# Antibody Fv designs against a PqqD family protein

Target, a PqqD family protein from a Dermatophilaceae bacterium: MTDPVVTATEVADALVGDDGAVVLVVSGGQHHVLRLSLLGQAIREIAATGVPMSRLTDELVGRFGGAGADPAADVVALVNQLESAGLVRVDG

Starting Fv, with heavy (H:) and light (L:) chains each numbered sequentially: VH: EVQLQQSGPELVKPGASVKISCKASGYTFTKSKINWMKQSPEKSLEWIGEINSKTGVTTDNQKFKAKATLTVDKSSSTAYMQLKSLTSEDSAVYYCARGELLYWGQGTSVTVSS VL: DIVLTQSPASLAVSLGQRATISCRASESLKGVDGNYLQWYQQKPGQPPKVLIYAALFRISGVPARFSGSGSGTDFSLNIHPVEEDDIAMYFCQQGVQLPLTFGGGTKLEIK

The predicted pose of the binder on its target:
């Protein structure tokens, strides 16, 4: 059983507020402006220098309360979405 | 503790204007947006618009563009909504809420009567 | 504008049983970081109180008997076991695009 490490990717610029963030991602020579909610911003903050998936889950549950019946699965799905958008990297 | 304190109930005549205040505390006012909502007697909630507390820039629901004007006063950490040309259809409870609507004011009842 | 259709409009449930409230969106509520769907509880004379954030996450201090599920266009709020304190109106709300829109509400009663 693995516990992959989630690391926030570097972005070209970010405007961080109390309502979430707007980030500028450069991919393939193109600029993309992406809106993040408090949840997406929290994930990137916790993962700034790398965090095991299990610890990320514990931290998010602490901040936002428990998720449904399977918080770990919900967090994995969120991380996969962020990875597909180029906002985090998963190693392991 | 985040709080949004709204001004008290308004009883007004048709054609009048009212200005509702929403005083924020417990966070950095200029780092969030303030949203405004209308809840009519049918209990439906409608979004009126949002205002950036730092810049004063608004994004308005087109339905309310002619009815509502949103402003902020950064020095007092207060958002305002002015409703003009009031009719009985404007009788409702109006709410302010921070950003992603996790923190709501207590509501301001506006009653328009002849 | 994204239309949120809640069902049922009212629901009577025995104490201790399960209440399930549905919210269906006319367009996907999925963003890059999850679904932009909240659930609120509102009691008479009070502002809405957020229960569920991003479709799935129970807000701190909200009892564990509340849970959210769903993705994309179909979402549910579950209350199990139902208690007397749960008599209220329940709303879903999308935040994926402006204008923000709300479901029409579901009234929960104890039978």
């Amino acid at each position: 059983m693995t516990d992959p490490v989630v690391t926030a990717t570097e972005v070209a610029d970010a405007l961080v507020g109390d309502d979430g963030a707007v980030v500028l991602v450069v991919s393939g020579g193109q600029h993309h402006v992406l809106r993040l909610s408090l949840l997406g911003q929290a994930i990137r903050e916790i993962a700034a220098t790398g965090v095991p998936m299990s610890r990320l889950t514990d931290e998010l549950v602490g901040r936002f309360g428990g998720a449904g019946a399977d918080p770990a699965a919900d967090v994995v799905a969120l991380v996969n979405q962020l990875e597909s958008a180029g906002l985090v990297r998963v190693d392991g | 503790e985040v709080q949004l304190q709204q001004s008290g109930p308004e009883l007004v005549k048709p054609g009048a204007s009212v200005k509702i205040s929403c005083k924020a505390s417990g966070y950095t006012f200029t780092k969030s947006k303030i949203n405004w909502m209308k809840q009519s007697p049918e209990k439906s909630l409608e979004w009126i618009g949002e205002i950036n507390s730092k810049t004063g820039v608004t994004t308005d629901n087109q339905k309310f563009k002619a009815k509502a004007t949103l402003t902020v006063d950064k020095s007092s950490s207060t958002a305002y909504m002015q409703l003009k040309s009031l009719t009985s259809e404007d009788s409702a409870v109006y709410y302010c809420a921070r950003g992603e609507l996790l923190y709501w004011g207590q509501g301001t009842s506006v009653t328009v009567s002849s | 504008d994204i239309v949120l259709t809640q069902s049922p409009a009212s629901l009577a449930v025995s104490l201790g049983q399960r209440a399930t409230i549905s919210c269906r969106a006319s367009e996907s509520l999925k963003g890059v970081d999850g679904n932009y769907l909240q659930w609120y509880q509102q009691k008479p004379g009070q502002p809405p109180k957020v229960l569920i954030y991003a479709a799935l996450f129970r807000i701190s201090g909200v009892p564990a008997r509340f849970s959210g599920s769903g993705s994309g266009t179909d979402f549910s709020l579950n209350i199990h076991p139902v208690e007397e304190d749960d008599i209220a109106m329940y709303f879903c709300q999308q935040g994926v695009q402006l204008p923000l829109t709300f479901g029409g509400g579901t009234k929960l009663e104890i039978k």

All structures and shifts in binding described here are computational predictions, unconfirmed by experiment.

Candidate 1. The starting design is the first template, and it receives H:T28H, H:E100M, L:Y53M and L:L56T. H:Thr28 grazes target Asp18 (target residues carry no prefix). H:Glu100 hydrogen-bonds to the Leu38 backbone, framework residue L:Tyr53 to the Leu38 and Leu39 backbone, and L:Leu56 rests on Asp74. The set is expected to reduce affinity sharply, and no reliable complex emerges. Methionine cannot reproduce either side chain's hydrogen bonds, a possible cause, though no change is isolated.

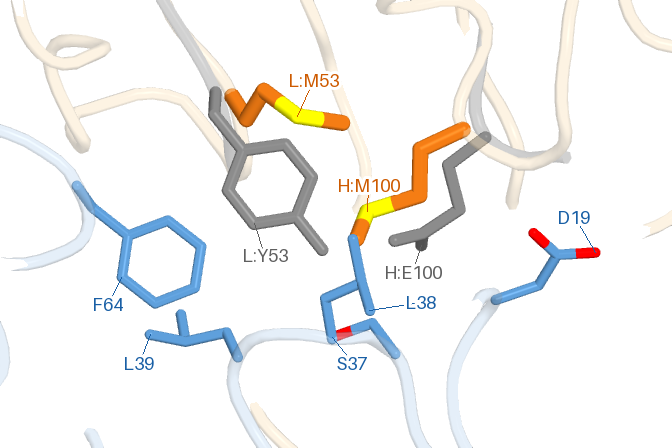
H:E100M and L:Y53M, overlaid on the template's pose near Asp19, Ser37, Leu38, Leu39 and Phe64, with old side chains gray, new ones orange and target residues blue. The close-ups each come from a single predicted structure, whose polar contacts are dashed; the text follows the consensus of the predictions, so the two can differ.

Candidate 2. L:V32L enlarges a CDR-L1 residue lying against helical Ala85, and L:I59G removes a CDR-L2 side chain that brushes Phe64. Together they are expected to reduce affinity. L:Leu32 touches Leu34 instead, and nearby L:Tyr36 loses its packing on Arg35 and its hydrogen bond to Ser37. The longer side chain may displace CDR-L1, or glycine may loosen CDR-L2.

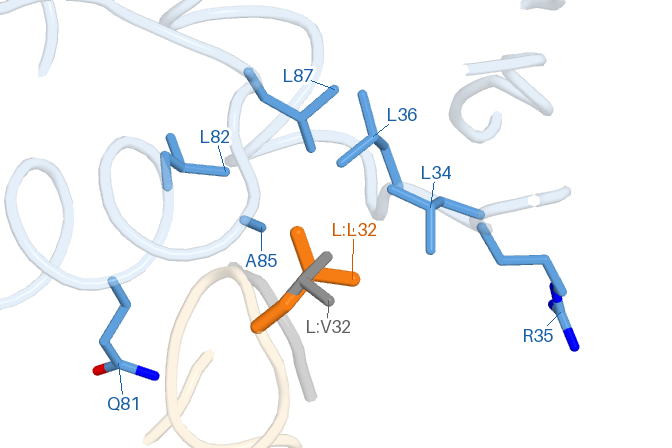
L:V32L among Leu34, Arg35, Leu36, Gln81, Leu82, Ala85 and Leu87.

Candidate 3. The changes are L:K30Y, L:L56Q, L:F57A and L:V96I. L:Lys30 just reaches Gln81, L:Leu56 touches Asp74 and Gly68, and L:Val96 bonds to Arg35 through its backbone. L:Phe57 sits in a hydrophobic patch formed by Leu39, Phe64, Ala67, Val75 and Leu78. A large reduction in affinity is expected, with no dependable pose. Alanine would leave that patch mostly unfilled, the likeliest of several explanations.

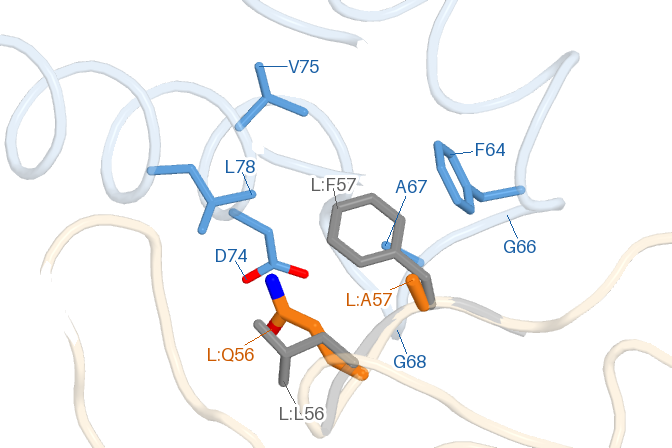
L:F57A and L:L56Q, overlaid on the template's pose near Phe64, Ala67, Gly68, Asp74, Val75 and Leu78.

Candidate 4. L:Y53N shortens the tyrosine lying on Leu39 and Phe64, while L:L56F puts a ring beside Asp74. This pair is expected to reduce affinity. L:Phe56 spreads over Ala67, Asp74 and Leu78, but its backbone bond to Gly68 goes, and L:Phe57 leaves Val75. L:Asn53 hardly reaches Phe64 and seems too short for the tyrosine's hydrogen bonds.

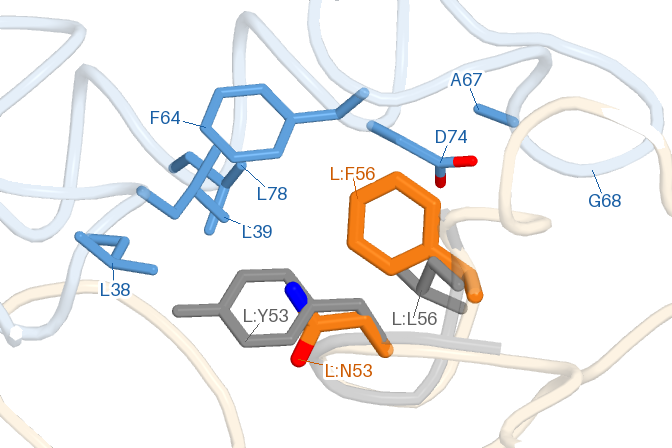
L:L56F and L:Y53N with Leu38, Leu39, Phe64, Ala67, Gly68, Asp74 and Leu78.

Candidate 5. Here H:E100I, L:G34S, L:L56K and L:F57L are combined. The CDR-H3 glutamate contacts Ser37 and Leu38, L:Gly34 skims Leu78 and Gln81, L:Leu56 meets Asp74, and L:Phe57 occupies the hydrophobic patch. The combination is expected to reduce affinity greatly and yields no trustworthy pose. Lysine could in principle pair with Asp74, but losing both the glutamate's hydrogen bond and the aromatic ring may outweigh that.

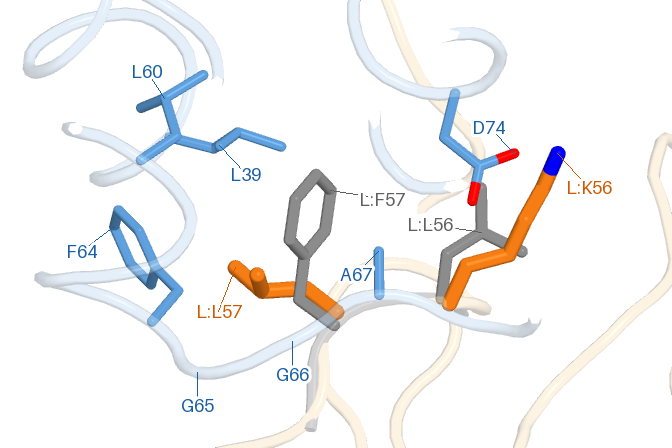
L:F57L and L:L56K, overlaid on the template's pose near Leu39, Leu60, Phe64, Ala67 and Asp74.

Candidate 6. L:D33T accompanies L:F57Y, which adds a hydroxyl to the ring in the patch. L:Asp33 nestles against Leu36, Gly40 and Leu82, hydrogen-bonding to the Ser37 side chain and the backbone of Ser37 and Gly40. Affinity is expected to fall steeply, and the complex cannot be placed with confidence. Aspartate suits the exposed backbone NH groups at a helix start, such as the one following Ser37. Losing that cap, burying a hydroxyl, or both could be responsible.

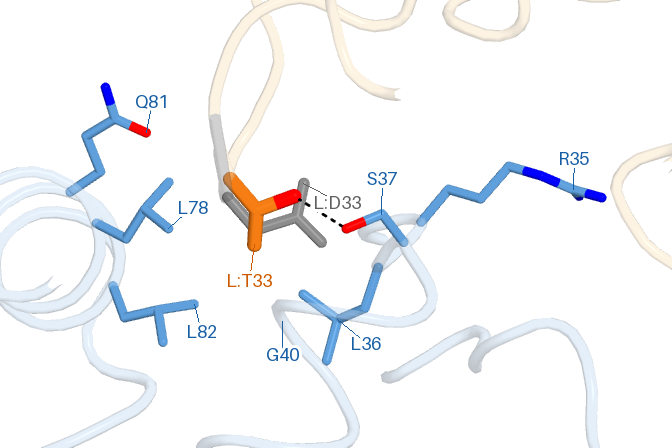
L:D33T near Arg35, Leu36, Ser37, Gly40, Leu78, Gln81 and Leu82.

Candidate 7. L:Y53R alone replaces the tyrosine that covers Leu39 and Phe64 and bonds to the Leu38 and Leu39 backbone. It is expected to reduce affinity. Arginine lies along Leu38 and Phe64 but makes neither hydrogen bond. This site probably favors a ring tipped with a group that can accept hydrogen bonds.

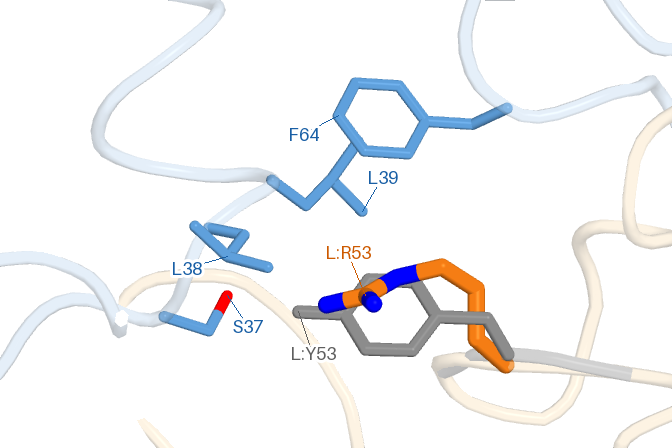
L:Y53R beside Ser37, Leu38, Leu39 and Phe64.

Candidate 8. L:F57W alone enlarges the ring that contacts Leu39, Phe64, Ala67, Val75 and Leu78. The change is expected to enhance affinity, and this candidate becomes the template. Tryptophan gives up Leu78 but adds Leu60, Val61 and Gly66. Fuller burial in the patch apparently outweighs the loss of the H:Glu100 bond to Leu38 and the L:Tyr53 bond to Leu39.

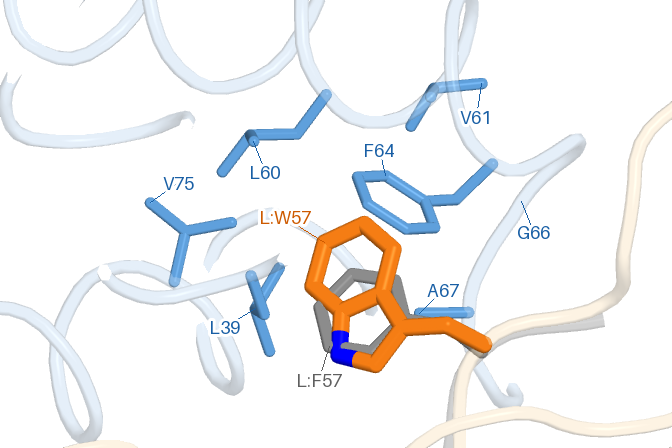
L:F57W among Leu39, Leu60, Val61, Phe64, Gly66, Ala67 and Val75.

Candidate 9. H:S32D and H:R98K both face an acidic target loop. In the current template, H:Ser32 hydrogen-bonds to Asp19, while H:Arg98 only grazes Asp18 and Asp19. Reduced affinity is expected. H:Lys98 forms a salt bridge with Asp19, but H:Asp32 brings a negative charge close to the same residue, and H:Lys33 loses its backbone bond there. Repulsion is the probable cost.

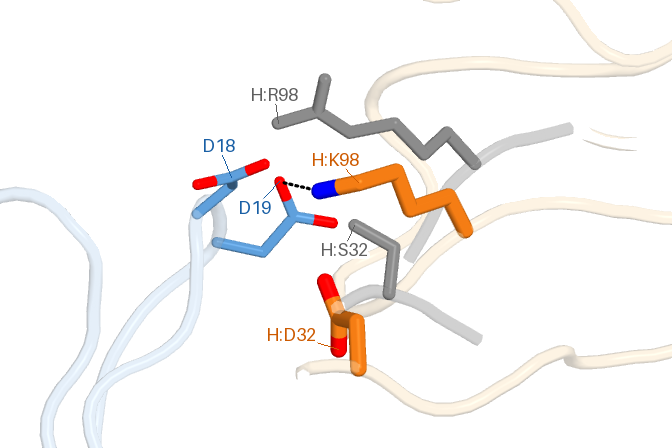
H:S32D and H:R98K facing Asp18 and Asp19.

Candidate 10. L:D33S alone trims the aspartate that bonds to Ser37 and Gly40 and presses on Leu36. This is expected to reduce affinity. Serine still hydrogen-bonds to Ser37, but loses the Gly40 bond and the packing on Leu36 and Gly40. A short, neutral side chain seems to cap the helix less fully than a carboxylate does.

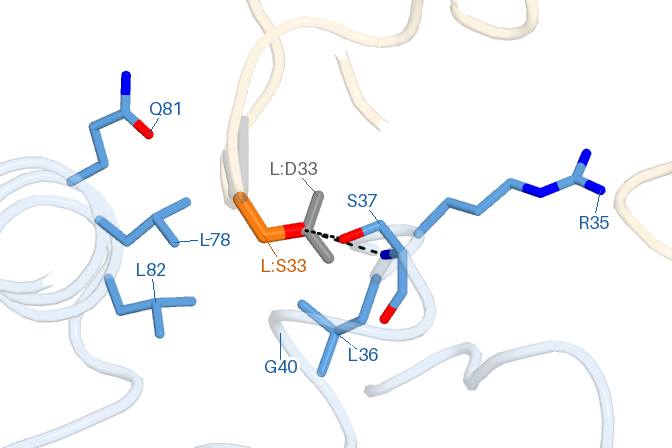
L:D33S near Arg35, Leu36, Ser37, Gly40, Leu78, Gln81 and Leu82.

Candidate 11. H:K31R alters a CDR-H1 lysine resting on Asp18, and L:I59L alters a residue whose backbone bonds to Phe64. The pair is expected to enhance affinity, so both enter the template. H:Arg31 adds a salt bridge and a backbone bond to Asp18, and H:Glu100 regains its bond to Leu38. L:Leu59 only brushes Phe64. Arginine's ability to pair with a carboxylate is a plausible reason, although the changes are not tested separately.

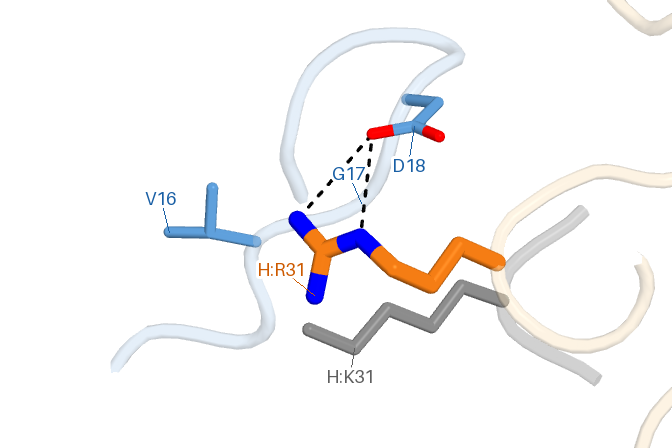
H:K31R beside Val16, Gly17 and Asp18.

Candidate 12. This one carries L:D33N, L:Y53F and L:G95S. L:Asp33 bonds to Ser37 and Gly40, L:Tyr53 to the Leu38 backbone, and L:Gly95 through its own backbone to Arg35. Though conservative, the changes are expected to reduce affinity severely, leaving no credible pose. Removing the aspartate's charge and the tyrosine's hydroxyl together may undo the hold on the helix start; the serine's share is unknown.

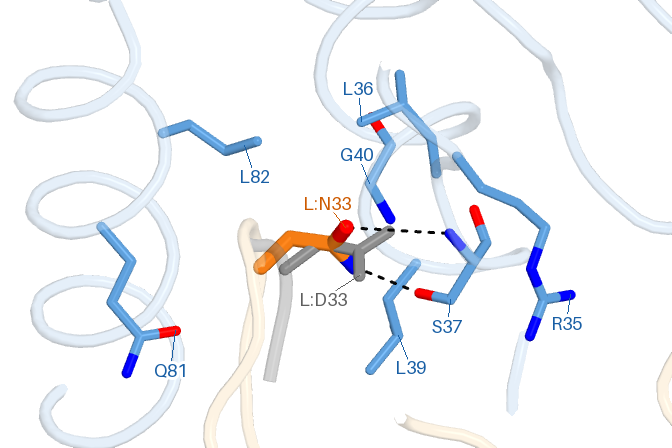
L:D33N near Arg35, Leu36, Ser37, Leu39, Gly40, Gln81 and Leu82.

Candidate 13. L:K30L, L:Y36W and L:L98F are introduced together. L:Lys30 lies on Gln81, L:Tyr36 packs against Arg35 and Ser37 and bonds to their backbone, and L:Leu98 has no lasting contact. Enhanced affinity is expected, and all three pass into the template. L:Trp36 trades the hydrogen bonds for packing along Arg35, Leu36 and Ser37, L:Phe98 reaches Arg35, and L:Leu30 hardly meets Gln81. Aromatic faces suit arginine's long, flat-ended side chain, which may explain the joint gain.

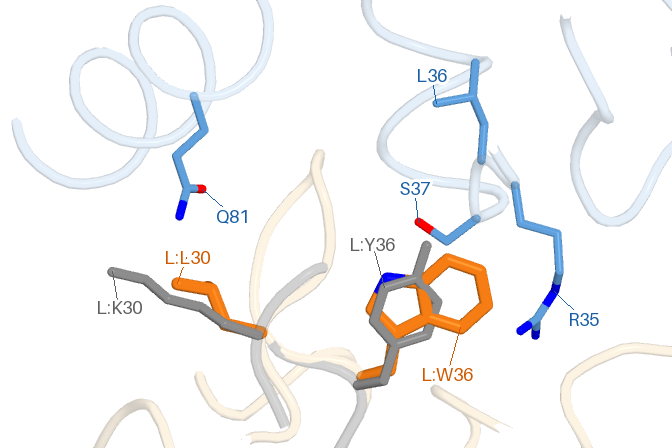
L:Y36W and L:K30L with Arg35, Leu36, Ser37 and Gln81.

Candidate 14. H:S53A and L:S60D affect residues with no stable target contact, and L:V96L affects a CDR-L3 residue whose backbone bonds to Arg35. Affinity is expected to stay about level, and the template stands. Leucine keeps the bond, presumably because it needs no particular side chain, and the other two positions remain out of contact.

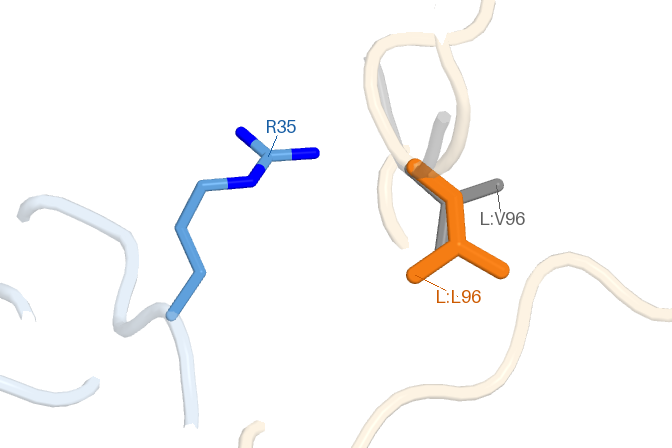
L:V96L next to Arg35.

Candidate 15. H:K33R replaces a lysine whose backbone bonds to Asp19, while L:W36Y returns tyrosine to the position covering Arg35, Leu36 and Ser37. Little change in affinity is expected, so neither is kept. H:Arg33 forms a salt bridge with Asp19 but also approaches the like-charged Arg35. L:Tyr36 contacts only Ser37, and L:Gly95 and L:Val96 lose their bonds to Arg35. Gains at the acidic loop may cancel losses at the strand.

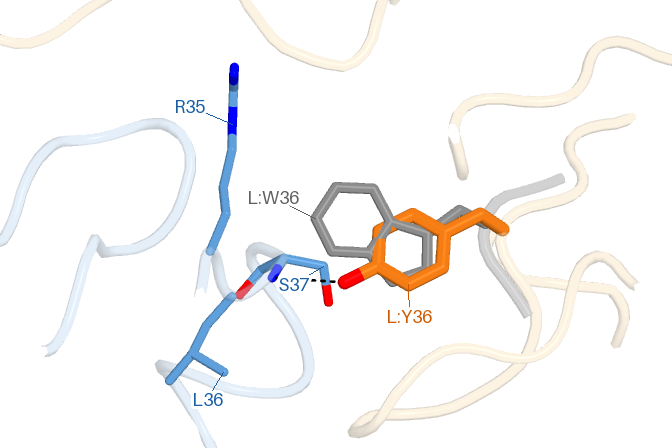
L:W36Y beside Arg35, Leu36 and Ser37.

Candidate 16. H:R98H and L:L29V join L:S60D and L:V96L. H:Arg98 skims Asp18, L:Val96 bonds to Arg35 through its backbone, and the other two make no steady contact. The set is expected to enhance affinity and forms the new template. None of the new side chains gains a contact, yet H:Lys33 forms a salt bridge with Asp19, H:Arg31 reaches Gly17, and L:Leu59 settles on Phe64. Since L:S60D and L:V96L bring no gain in candidate 14, H:R98H or L:L29V may act indirectly on loop shape, but the contacts do not establish this.

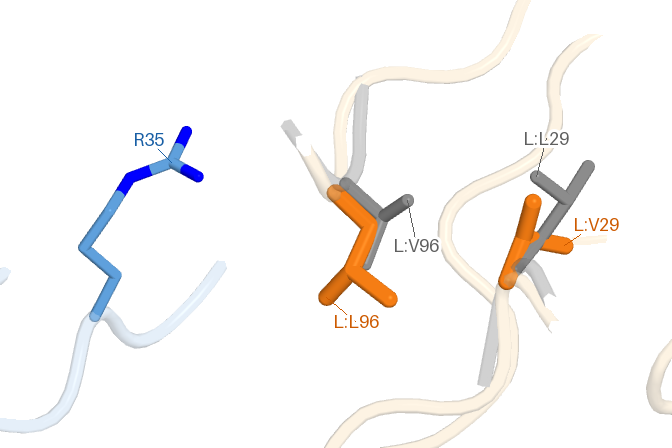
L:V96L and L:L29V, shown with Arg35.

Candidate 17. The changes are H:S32N, L:L30H, L:G95K and L:F98M. H:Ser32 rests on Asp19, L:Leu30 grazes Gln81, and Arg35 is held by the L:Gly95 backbone and the L:Phe98 ring. A large reduction in affinity is expected. L:His30 gains a hydrogen bond to Gln81 and L:Lys95 keeps the backbone bond, but L:Met98 loses Arg35 and H:Asn32 scarcely touches the acidic loop. H:Arg31 also loses its packing and salt bridge there. Weakening both sites at once probably accounts for the drop.

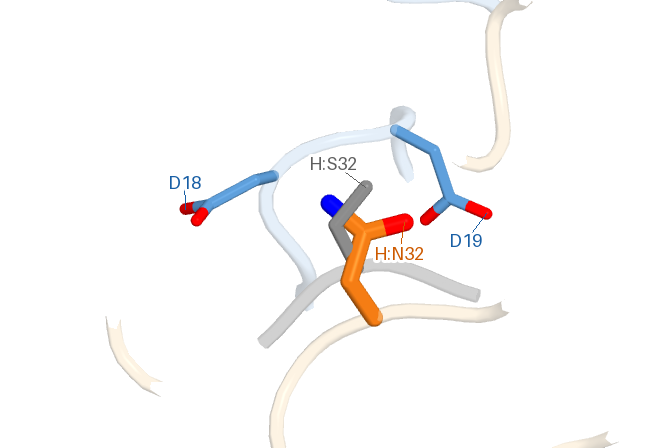
H:S32N facing Asp18 and Asp19.

The best design overall is candidate 16, which has a confidently modelled interface and is expected to enhance affinity greatly over the start. It carries H:K31R, H:R98H, L:L29V, L:K30L, L:Y36W, L:F57W, L:I59L, L:S60D, L:V96L and L:L98F.

Final sequence: VH: EVQLQQSGPELVKPGASVKISCKASGYTFTRSKINWMKQSPEKSLEWIGEINSKTGVTTDNQKFKAKATLTVDKSSSTAYMQLKSLTSEDSAVYYCAHGELLYWGQGTSVTVSS VL: DIVLTQSPASLAVSLGQRATISCRASESVLGVDGNWLQWYQQKPGQPPKVLIYAALWRLDGVPARFSGSGSGTDFSLNIHPVEEDDIAMYFCQQGLQFPLTFGGGTKLEIK

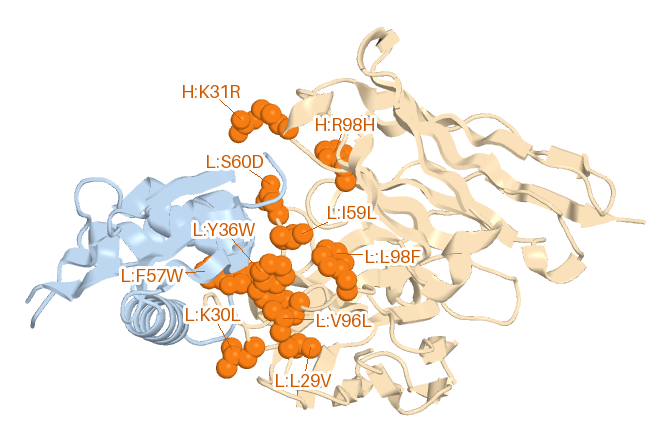
The whole final complex, with the target pale blue, the binder pale orange and side chains that differ from the start as orange spheres.

The predictions favor a binder that fills the hydrophobic patch around Leu39, Leu60, Val61, Phe64 and Val75 with a large aromatic side chain, best supplied by L:Trp57. At the helix start from Ser37 to Gly40, they favor the hydrogen bonds of L:Asp33, L:Tyr53 and H:Glu100. These preferences are clearest for L:57, L:33 and L:53, each tested alone. With support only from combined changes, the acidic Asp18–Asp19 loop suits positive charge from H:Arg31 and H:Lys33 around a small, neutral H:Ser32. Arg35 likewise suits the rings of L:Trp36 and L:Phe98, along with backbone bonds from L:Gly95 and L:Leu96. The predictions argue against shrinking the side chain at L:57, placing an acid next to Asp19, or replacing the helix start's hydrogen-bonding partners, even with close relatives.